# Antibody substitutions against a 3-oxoacyl-[acyl-carrier-protein] reductase

Target, an Acetobacteraceae 3-oxoacyl-[acyl-carrier-protein] reductase (possibly one domain of it): MNQKYVALVTGANRGIGYSIAKQLIAAGIDVIGTYYTNEAEAQAAKTALSTDTAKLRMLKLDISDYTTFATFTA

Starting antibody Fv: VH: EVQLVESGGGLVQPGGSLRLSCAASGFSLNDDDMHWVRQAPGKGLEWVASISLLMETISYADSVKGRFTISADTSKNTAYLQMNSLRAEDTAVYYCARDTMYVEGGIVTNFMAYWGQGTLVTVSS VL: DIQMTQSPSSLSASVGDRVTITCRASQSVDNLLAWYQQKPGKAPKLLIYSASNLESGVPSRFSGSRSGTDFTLTISSLQPEDFATYYCQQEFVDPLTFGQGTKVEIK

This is the structural model for those sequences.
């Protein structure tokens, strides 16, 4: 991988987020997806969607620990 | 408070080995990108190695490939640099650094926001 | 590899002066460019990320800009504590590369 930025997709473990992550991966874009509690569903998404040329990686968004993440900015 | 503390530096003969440690506190090494950056006396900054636990990647500068190994032990909250076959040109202060994730417009970028104090490695006969 | 070329290598300026340091990438790095400040005997400190964004806690007299592959760090009114060496660094592709540094001395 020759670049250091990736797309962020919230709720990528299911639903609309999963579909967005799938489309980005198919376009060759690496994706960091978030999930809240369902780790098994997140790992299934990682395995199902990742390819040789683009990867999905899942980051748990823990509301109790959200103060430790970098600030999201517009 | 986020802190990184390097240790393991010292004087070593050419051909020798050292293992540097980077102990993290104030955050847990789970999905962070960690780097080693060195600075020879009176010289500029040179990137050495990176590990991304989230992206599951490791990379090295050409000058150290095959001789240095970066690793992390999340249970000890510590990153490591194993340095083998040391040469005089490896003499430097070695810093560990941690990325912060910055998010703008749905794009994640990473920049080295946290640095340790550095540990000196001297390779001399 | 992407070479980062800084200019000048050193400069002397007075307190209150506007200081400009430039960094040119040998090919596109998008805006994945950082500026660091380093004082003698200390670790580098992140000042600017993504070419133009000020890191938390950094004084507003620091700013960054980009024109293509040319990047500029500006200190609008130099203060005594700004005596340091400044580095640019691209984080677009491996190997990560730094400029050679610009030493800012106060007259």
């Amino acid at each position: 991988m020759n670049q250091k930025y990736v797309a962020l997709v919230t709720g990528a473990n299911r639903g609309i987020g999963y579909s967005i992550a799938k489309q980005l991966i198919a376009a060759g874009i690496d994706v960091i997806g978030t999930y809240y509690t369902n780790e098994a569903e997140a790992q299934a998404a990682k395995t199902a969607l990742s390819t040789d040329t683009a990867k999905l990686r899942m980051l748990k968004l823990d509301i109790s620990d959200y103060t430790t993440f970098a600030t999201f900015t517009a | 408070e986020v802190q990184l503390v390097e240790s393991g530096g010292g004087l070593v003969q050419p051909g020798g080995s050292l293992r540097l440690s980077c102990a993290a506190s104030g955050f847990s090494l789970n999905d962070d990108d960690m780097h080693w950056v060195r600075q020879a006396p009176g010289k500029g900054l040179e990137w050495v190695a990176s590990i991304s636990l989230l992206m599951e990647t490791i990379s090295y500068a050409d000058s150290v490939k095959g001789r240095f190994t970066i690793s992390a032990d999340t249970s000890k909250n510590t990153a490591y640099l194993q340095m083998n076959s040391l040469r005089a040109e490896d003499t430097a202060v070695y810093y560990c650094a941690r990325d912060t994730m910055y998010v703008e417009g749905g794009i994640v970028t990473n920049f080295m926001a946290y640095w340790g104090q550095g540990t000196l490695v001297t390779v001399s006969s | 590899d992407i070479q980062m070329t800084q200019s000048p290598s050193s400069l002397s300026a007075s307190v209150g002066d506007r200081v400009t340091i430039t960094c040119r990438a040998s090919q596109s790095v998008d805006n994945l460019l950082a500026w660091y400040q380093q004082k003698p005997g200390k670790a580098p400190k992140l000042l600017i990320y993504s070419a133009s964004n000020l890191e938390s806690g950094v004084p507003s007299r620091f700013s960054g800009s980009r024109s293509g592959t040319d990047f500029t760090l500006t200190i609008s009114s130099l203060q005594p504590e700004d005596f340091a060496t400044y580095y640019c660094q691209q984080e677009f592709v491996d190997p990560l590369t730094f400029g050679q540094g610009t030493k800012v001395e106060i007259k």

Heavy- and light-chain residues carry the prefixes H: and L:, and unprefixed residues are the target's. Numbering is sequential along each chain.

At the starting site, CDR-H3 forms backbone hydrogen bonds with the target strand containing Val6 and Leu8. CDR-H2 meets Ile32, Lys46 and Arg57, while the light chain covers Gln3, Lys4 and Tyr5. All structures and binding changes here are computed, not measured. Each variant is compared with its parent, the best design so far.

## 1. H:L54F/L:L96F

Q: H:Leu54 rests against Ile32 and Arg57, and its backbone hydrogen-bonds to Arg57. L:Leu96 grazes Lys4. What happens when both become phenylalanine?

A: The pair is predicted to impair binding, so the parent stays. No reliable pose emerges, but the larger rings may not fit where leucine does.

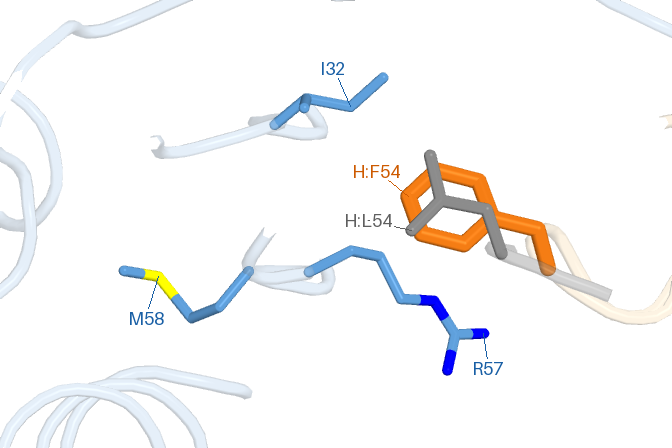
H:L54F beside Ile32, Arg57 and Met58, with the old side chain gray, the new one orange and target residues blue. The close-ups each come from a single predicted structure, whose polar contacts are dashed; the description keeps to bonds found in a majority of the models.

## 2. H:M101I/H:E104I

Q: In CDR-H3, H:Met101 lies against Leu59, and H:Glu104 brushes Thr73 and Ala74. How do two isoleucines fare?

A: They are predicted to impair binding and are dropped. Their placement is uncertain; branching near the backbone could restrict the loop.

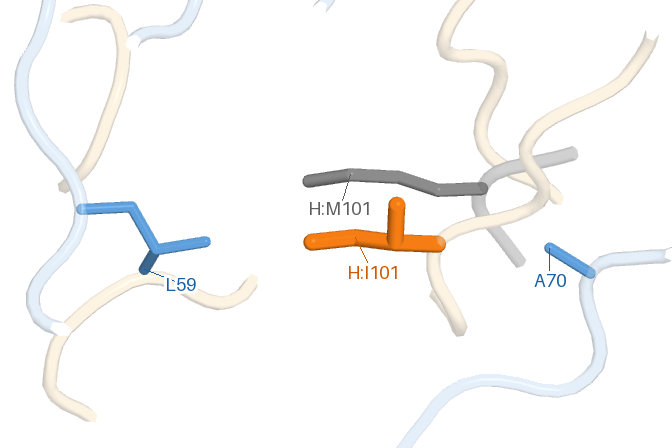
H:M101I with Leu59 and Ala70.

## 3. H:V103F/H:T109D/L:D94K

Q: H:Val103 contacts Leu8 and Phe72, H:Thr109 contacts Tyr5, and L:Asp94 forms a salt bridge with Lys4. What follows from replacing all three?

A: Predicted binding is impaired, and the parent stands. The new contacts are unknown, though the charge reversal could turn attraction to Lys4 into repulsion.

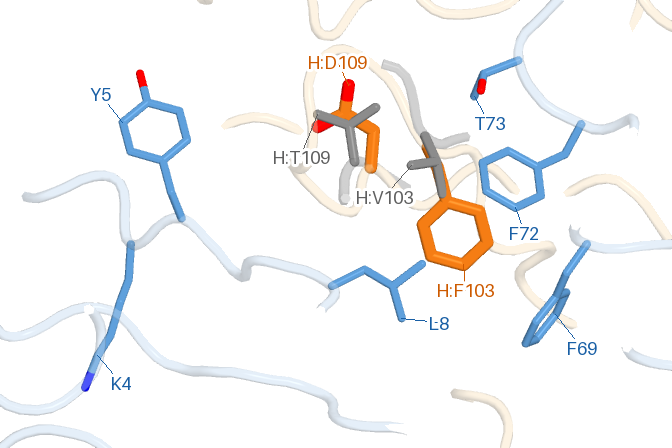
H:V103F/H:T109D with Tyr5, Leu8 and Phe72.

## 4. H:E104R/H:I107R/L:E91P

Q: H:Glu104 skims Thr73 and Ala74, H:Ile107 leans on Tyr5, and L:Glu91 meets Lys4. What do two arginines and a proline do?

A: They are predicted to impair binding and are discarded. Without a dependable pose, lost hydrophobic contact with Tyr5 and a distorted CDR-L3 are only possibilities.

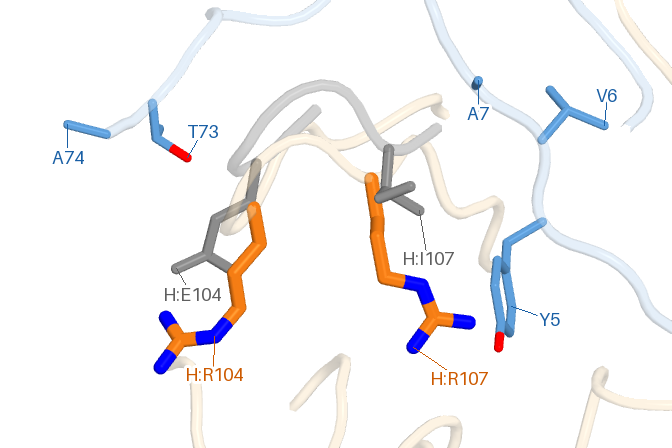
H:I107R/H:E104R, overlaid on the parent's pose, with Tyr5, Thr73 and Ala74.

## 5. H:M55E/H:V103H/H:I107F

Q: H:Met55 in CDR-H2 touches Asp30, Ile32 and Arg57. H:Val103 contacts Leu8 and Phe72, and H:Ile107 contacts Tyr5. How does changing them affect binding?

A: The variant is predicted to impair it and is set aside. Its pose is unresolved, but glutamate and histidine may be too polar for these largely hydrophobic patches.

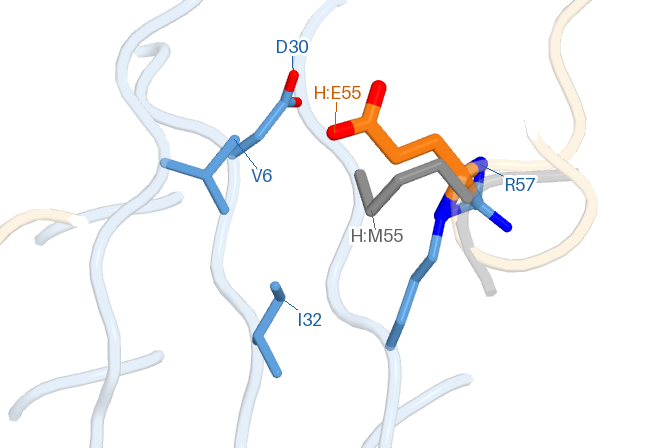
H:M55E with Asp30, Ile32 and Arg57.

## 6. H:D32N/H:Y102F/L:Y49F

Q: H:Asp32 in CDR-H1, H:Tyr102 in CDR-H3 and framework residue L:Tyr49 make no consistent target contact. What comes of removing a charge and two hydroxyls?

A: This is predicted to improve binding, and the variant becomes the parent. H:Phe102 grazes Thr71, while H:Leu54 loses its hydrogen bond to Arg57 and H:Val103 its packing against Phe72. These contacts do not explain the gain.

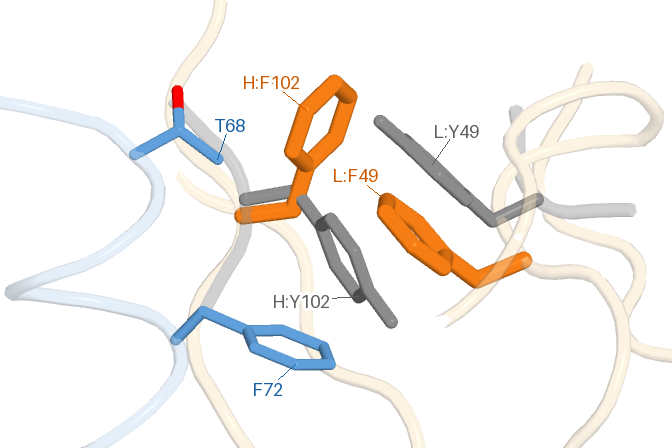
H:Y102F/L:Y49F with Thr68 and Phe72.

## 7. H:G106Y/H:V108Y/L:L32F

Q: H:Gly106 and H:Val108 pair with the backbones of Leu8 and Val6, respectively. The valine also nestles among Val6, Leu8 and Ile32, and L:Leu32 touches Tyr5. What do three aromatic rings do?

A: They are predicted to impair binding severely and are rejected. No pose is trustworthy, but the added bulk plausibly disrupts the strand pairing.

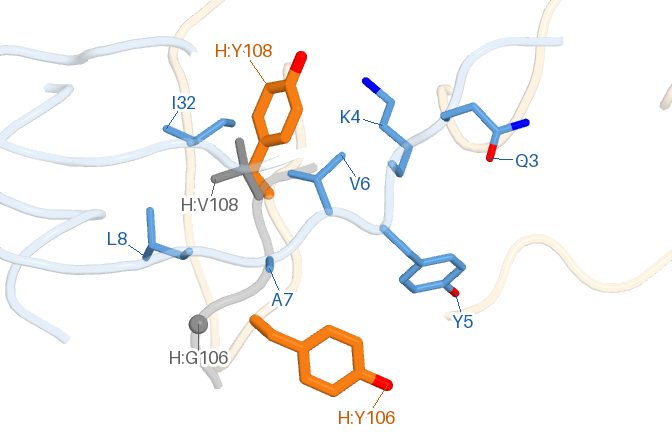
H:V108Y/H:G106Y with Val6, Leu8 and Ile32.

## 8. H:I107E/L:D30E

Q: H:Ile107 and L:Asp30 both sit against Tyr5, and the aspartate hydrogen-bonds to it. What if each becomes glutamate?

A: Modelled binding is greatly impaired, so the parent remains. The geometry is unclear; a new charge and a longer acid might both unsettle the contacts around Tyr5.

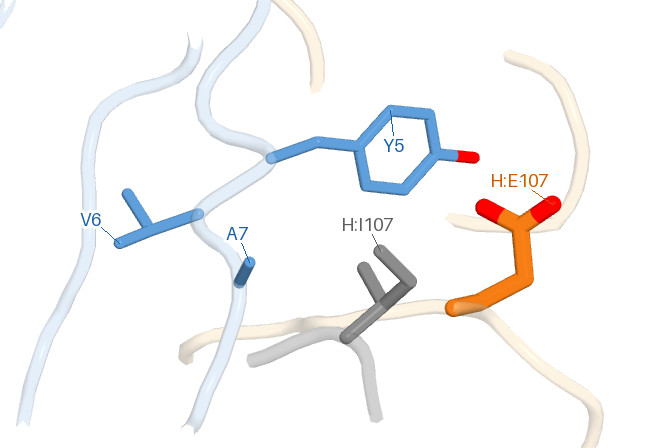
H:I107E, overlaid on the parent's pose, with Tyr5, Val6 and Ala7.

## 9. H:D31A

Q: H:Asp31 in CDR-H1 presses against Leu59. What does trimming it to alanine do?

A: This substitution is predicted to improve binding and is kept. H:Ala31 only brushes Leu59 and Thr68, but H:Asn32 now contacts Thr68 and hydrogen-bonds to its backbone. H:Leu54 replaces H:Met101 against Leu59, and L:Asp30 loses its packing against Tyr5. Removing a charge beside a leucine probably lets the loop settle closer.

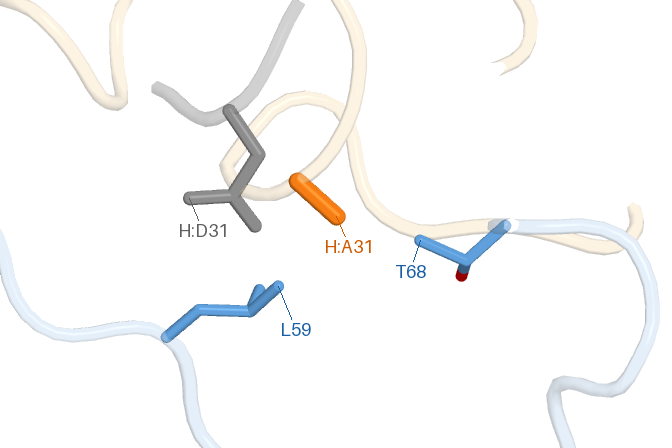
H:D31A with Leu59 and Thr68.

## 10. H:N32R/H:L54G/L:N53Y

Q: H:Asn32 holds Thr68, H:Leu54 spans Ile32, Arg57 and Leu59, and L:Asn53 in CDR-L2 has no stable contact. How do their replacements fare?

A: Together they are predicted to impair binding sharply and are dropped. The pose is uncertain, though glycine cannot supply leucine's packing and arginine may be too long for the Thr68 bond.

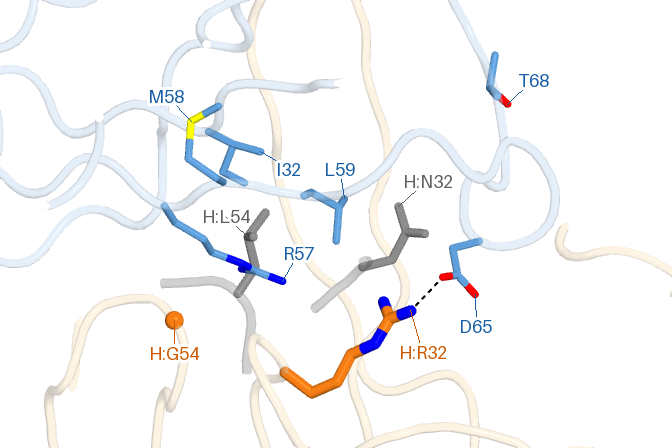
H:L54G/H:N32R with Ile32, Arg57, Leu59 and Thr68.

## 11. H:D33E/L:E91R

Q: In this parent, neither H:Asp33 in CDR-H1 nor L:Glu91 in CDR-L3 consistently touches the target. What follows from lengthening one and reversing the other's charge?

A: The pair is predicted to improve binding greatly, giving a new parent. H:Val103 gains backbone hydrogen bonds with Ala70 and Phe72, and H:Glu104 meets Phe72. H:Thr100 loses packing against Phe69 and Ala70, and H:Met55 loses a backbone hydrogen bond to Lys55.

H:Glu33 has no lasting contact and L:Arg91 sits near the like-charged Lys4, so neither explains the gain directly. CDR-H3 may instead be repositioned.

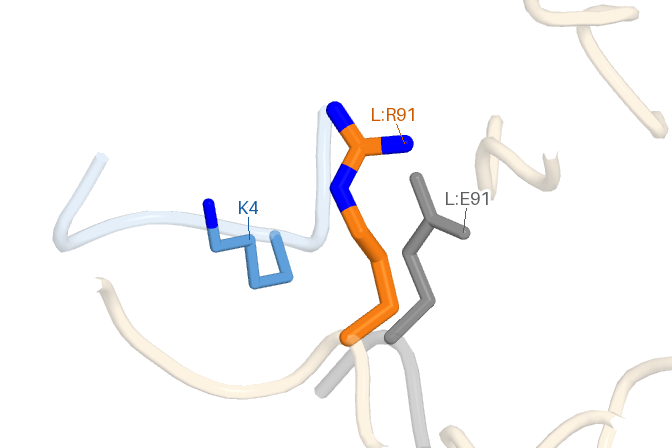
L:E91R with Lys4.

## 12. H:F27M/H:M55L/H:R98P

Q: H:Phe27 grazes Asp65 and Thr67, and H:Met55 contacts Ile32 and Arg57. H:Arg98 hydrogen-bonds to the backbone and side chain of Thr67. What happens when all three change?

A: Predicted binding is heavily impaired, and the parent stays. No clear pose results, but proline cannot make arginine's hydrogen bonds and may distort the base of CDR-H3.

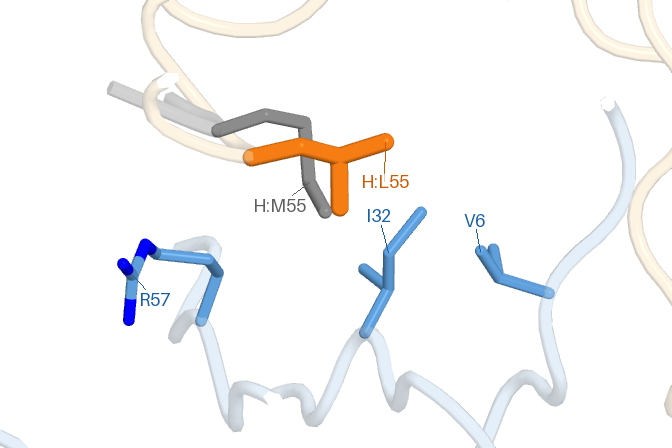
H:M55L with Val6, Ile32 and Arg57.

## 13. H:N110Q/L:N31D/L:V93P

Q: H:Asn110 lacks a regular target contact, L:Asn31 brushes Tyr5, and L:Val93 rests on Asn2. How does this variant compare?

A: It is predicted to improve binding and becomes the parent. Of the new residues, only L:Asp31 reaches the target, still brushing Tyr5. Lys4 switches its salt bridge from L:Asp94 to L:Asp30 and gains packing from L:Phe92. Extra negative charge in CDR-L1 or a stiffer CDR-L3 could favor this arrangement.

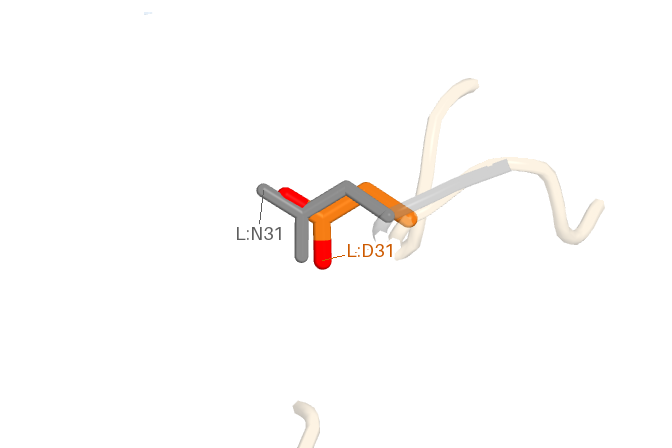
L:N31D, with no target residue close enough to draw.

## 14. H:T100N/H:F102Y

Q: H:Thr100 lightly touches Thr67 through Ala70, and H:Phe102 lies against Ala70 and Phe72. What do an amide and a restored hydroxyl do?

A: They are predicted to impair binding and are not kept. H:Tyr102 retains Ala70 but loses Phe72. The hydrogen bonds from H:Val103 to Ala70 and Phe72, and from H:Glu104 to Ala74, disappear. Either substitution may shift the loop off this segment.

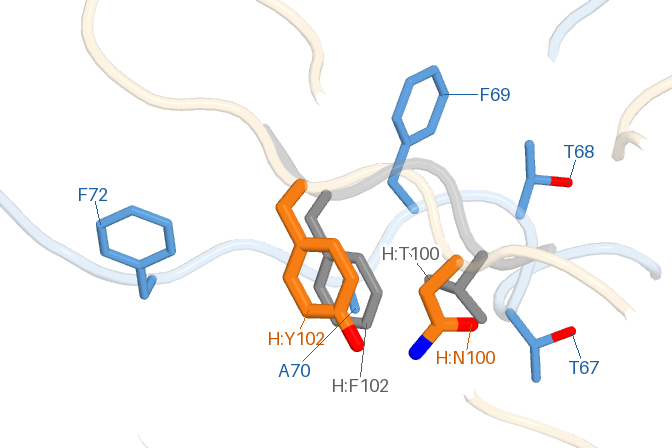
H:T100N/H:F102Y with Thr67, Ala70 and Phe72.

## 15. H:G26A/H:F27Y/H:I107L

Q: H:Gly26 skims Asp65 and Thr67, H:Phe27 skims Asp65, and H:Ile107 contacts Tyr5. What is the effect of three conservative substitutions?

A: They are predicted to impair binding strongly, so the parent stands. H:Leu107 meets Ala7 instead of Tyr5, H:Val108 loses Leu8, and hydrogen bonds to Tyr5 and Ala74 vanish. New packing at Leu59 and Thr67 apparently cannot compensate. Isoleucine's shape may matter, although its effect is not isolated.

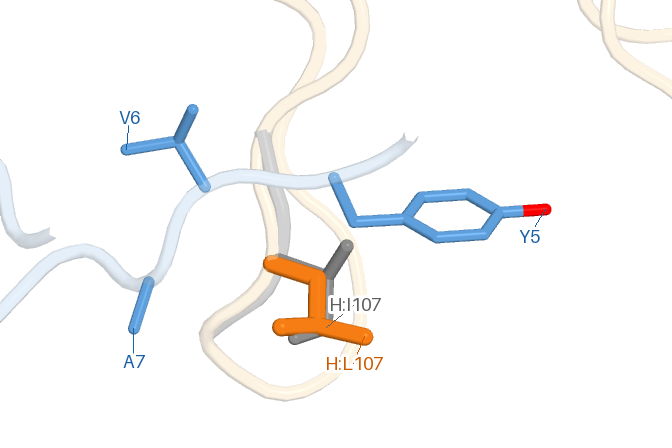
H:I107L with Tyr5, Val6 and Ala7.

## 16. L:D30I

Q: L:Asp30 in CDR-L1 forms a salt bridge with Lys4 and a hydrogen bond with Tyr5. How does isoleucine compare?

A: It is predicted to impair binding greatly and is rejected. L:Ile30 merely grazes Gln3, and losing both polar interactions is the likely cause.

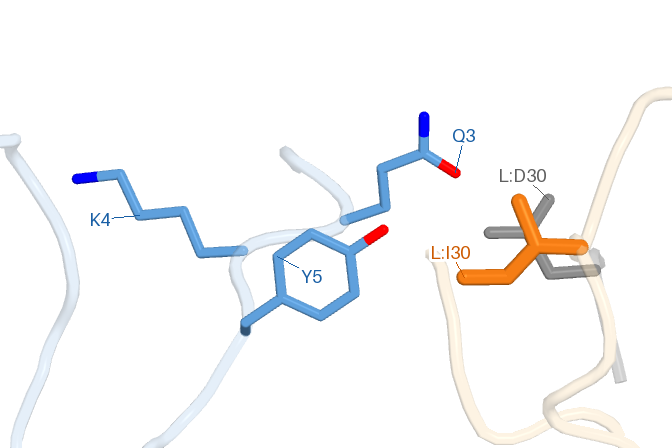
L:D30I with Gln3, Lys4 and Tyr5.

## What the predictions favor

The best design is variant 13, which also carries the substitutions of variants 6, 9 and 11. It is predicted to bind far better than the start.

Final sequence: VH: EVQLVESGGGLVQPGGSLRLSCAASGFSLNANEMHWVRQAPGKGLEWVASISLLMETISYADSVKGRFTISADTSKNTAYLQMNSLRAEDTAVYYCARDTMFVEGGIVTQFMAYWGQGTLVTVSS VL: DIQMTQSPSSLSASVGDRVTITCRASQSVDDLLAWYQQKPGKAPKLLIFSASNLESGVPSRFSGSRSGTDFTLTISSLQPEDFATYYCQQRFPDPLTFGQGTKVEIK

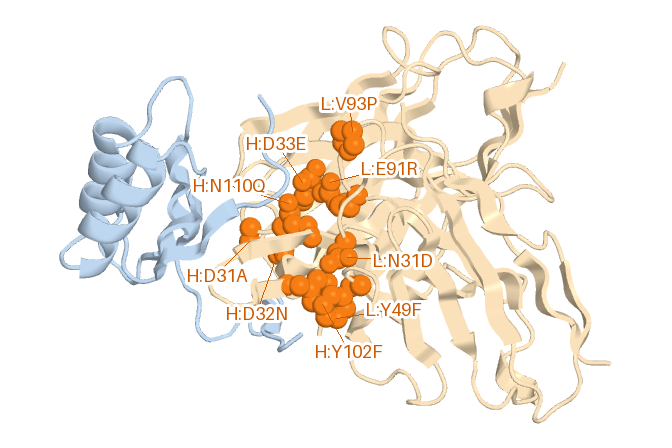
The final complex, with the target pale blue, the binder pale orange and side chains that differ from the start as orange spheres.

The predictions favor a CDR-H3 that pairs with two stretches of target backbone. H:Gly106 and H:Val108 bond to Leu8 and Val6, while H:Met101 and H:Val103 bond along Thr68, Ala70 and Phe72. Glycine at H:106, compact hydrophobic residues at H:103 and H:108, phenylalanine at H:102 and isoleucine at H:107 appear to suit this pairing, though all were tested only in combinations.

Around that core, the best model keeps aliphatic H:Leu54 and H:Met55 against Ile32, acidic H:Glu56 beside Lys46 and Arg57, and hydrogen-bond donors H:Asn32 and H:Arg98 at Thr68 and Thr67. Single substitutions give the clearest preferences: aspartate over isoleucine at L:30, and alanine over aspartate at H:31.

The predictions generally disfavor bulky rings in the strand pairing, new charges on hydrophobic contacts, and loss of the polar bonds to Lys4 and Tyr5.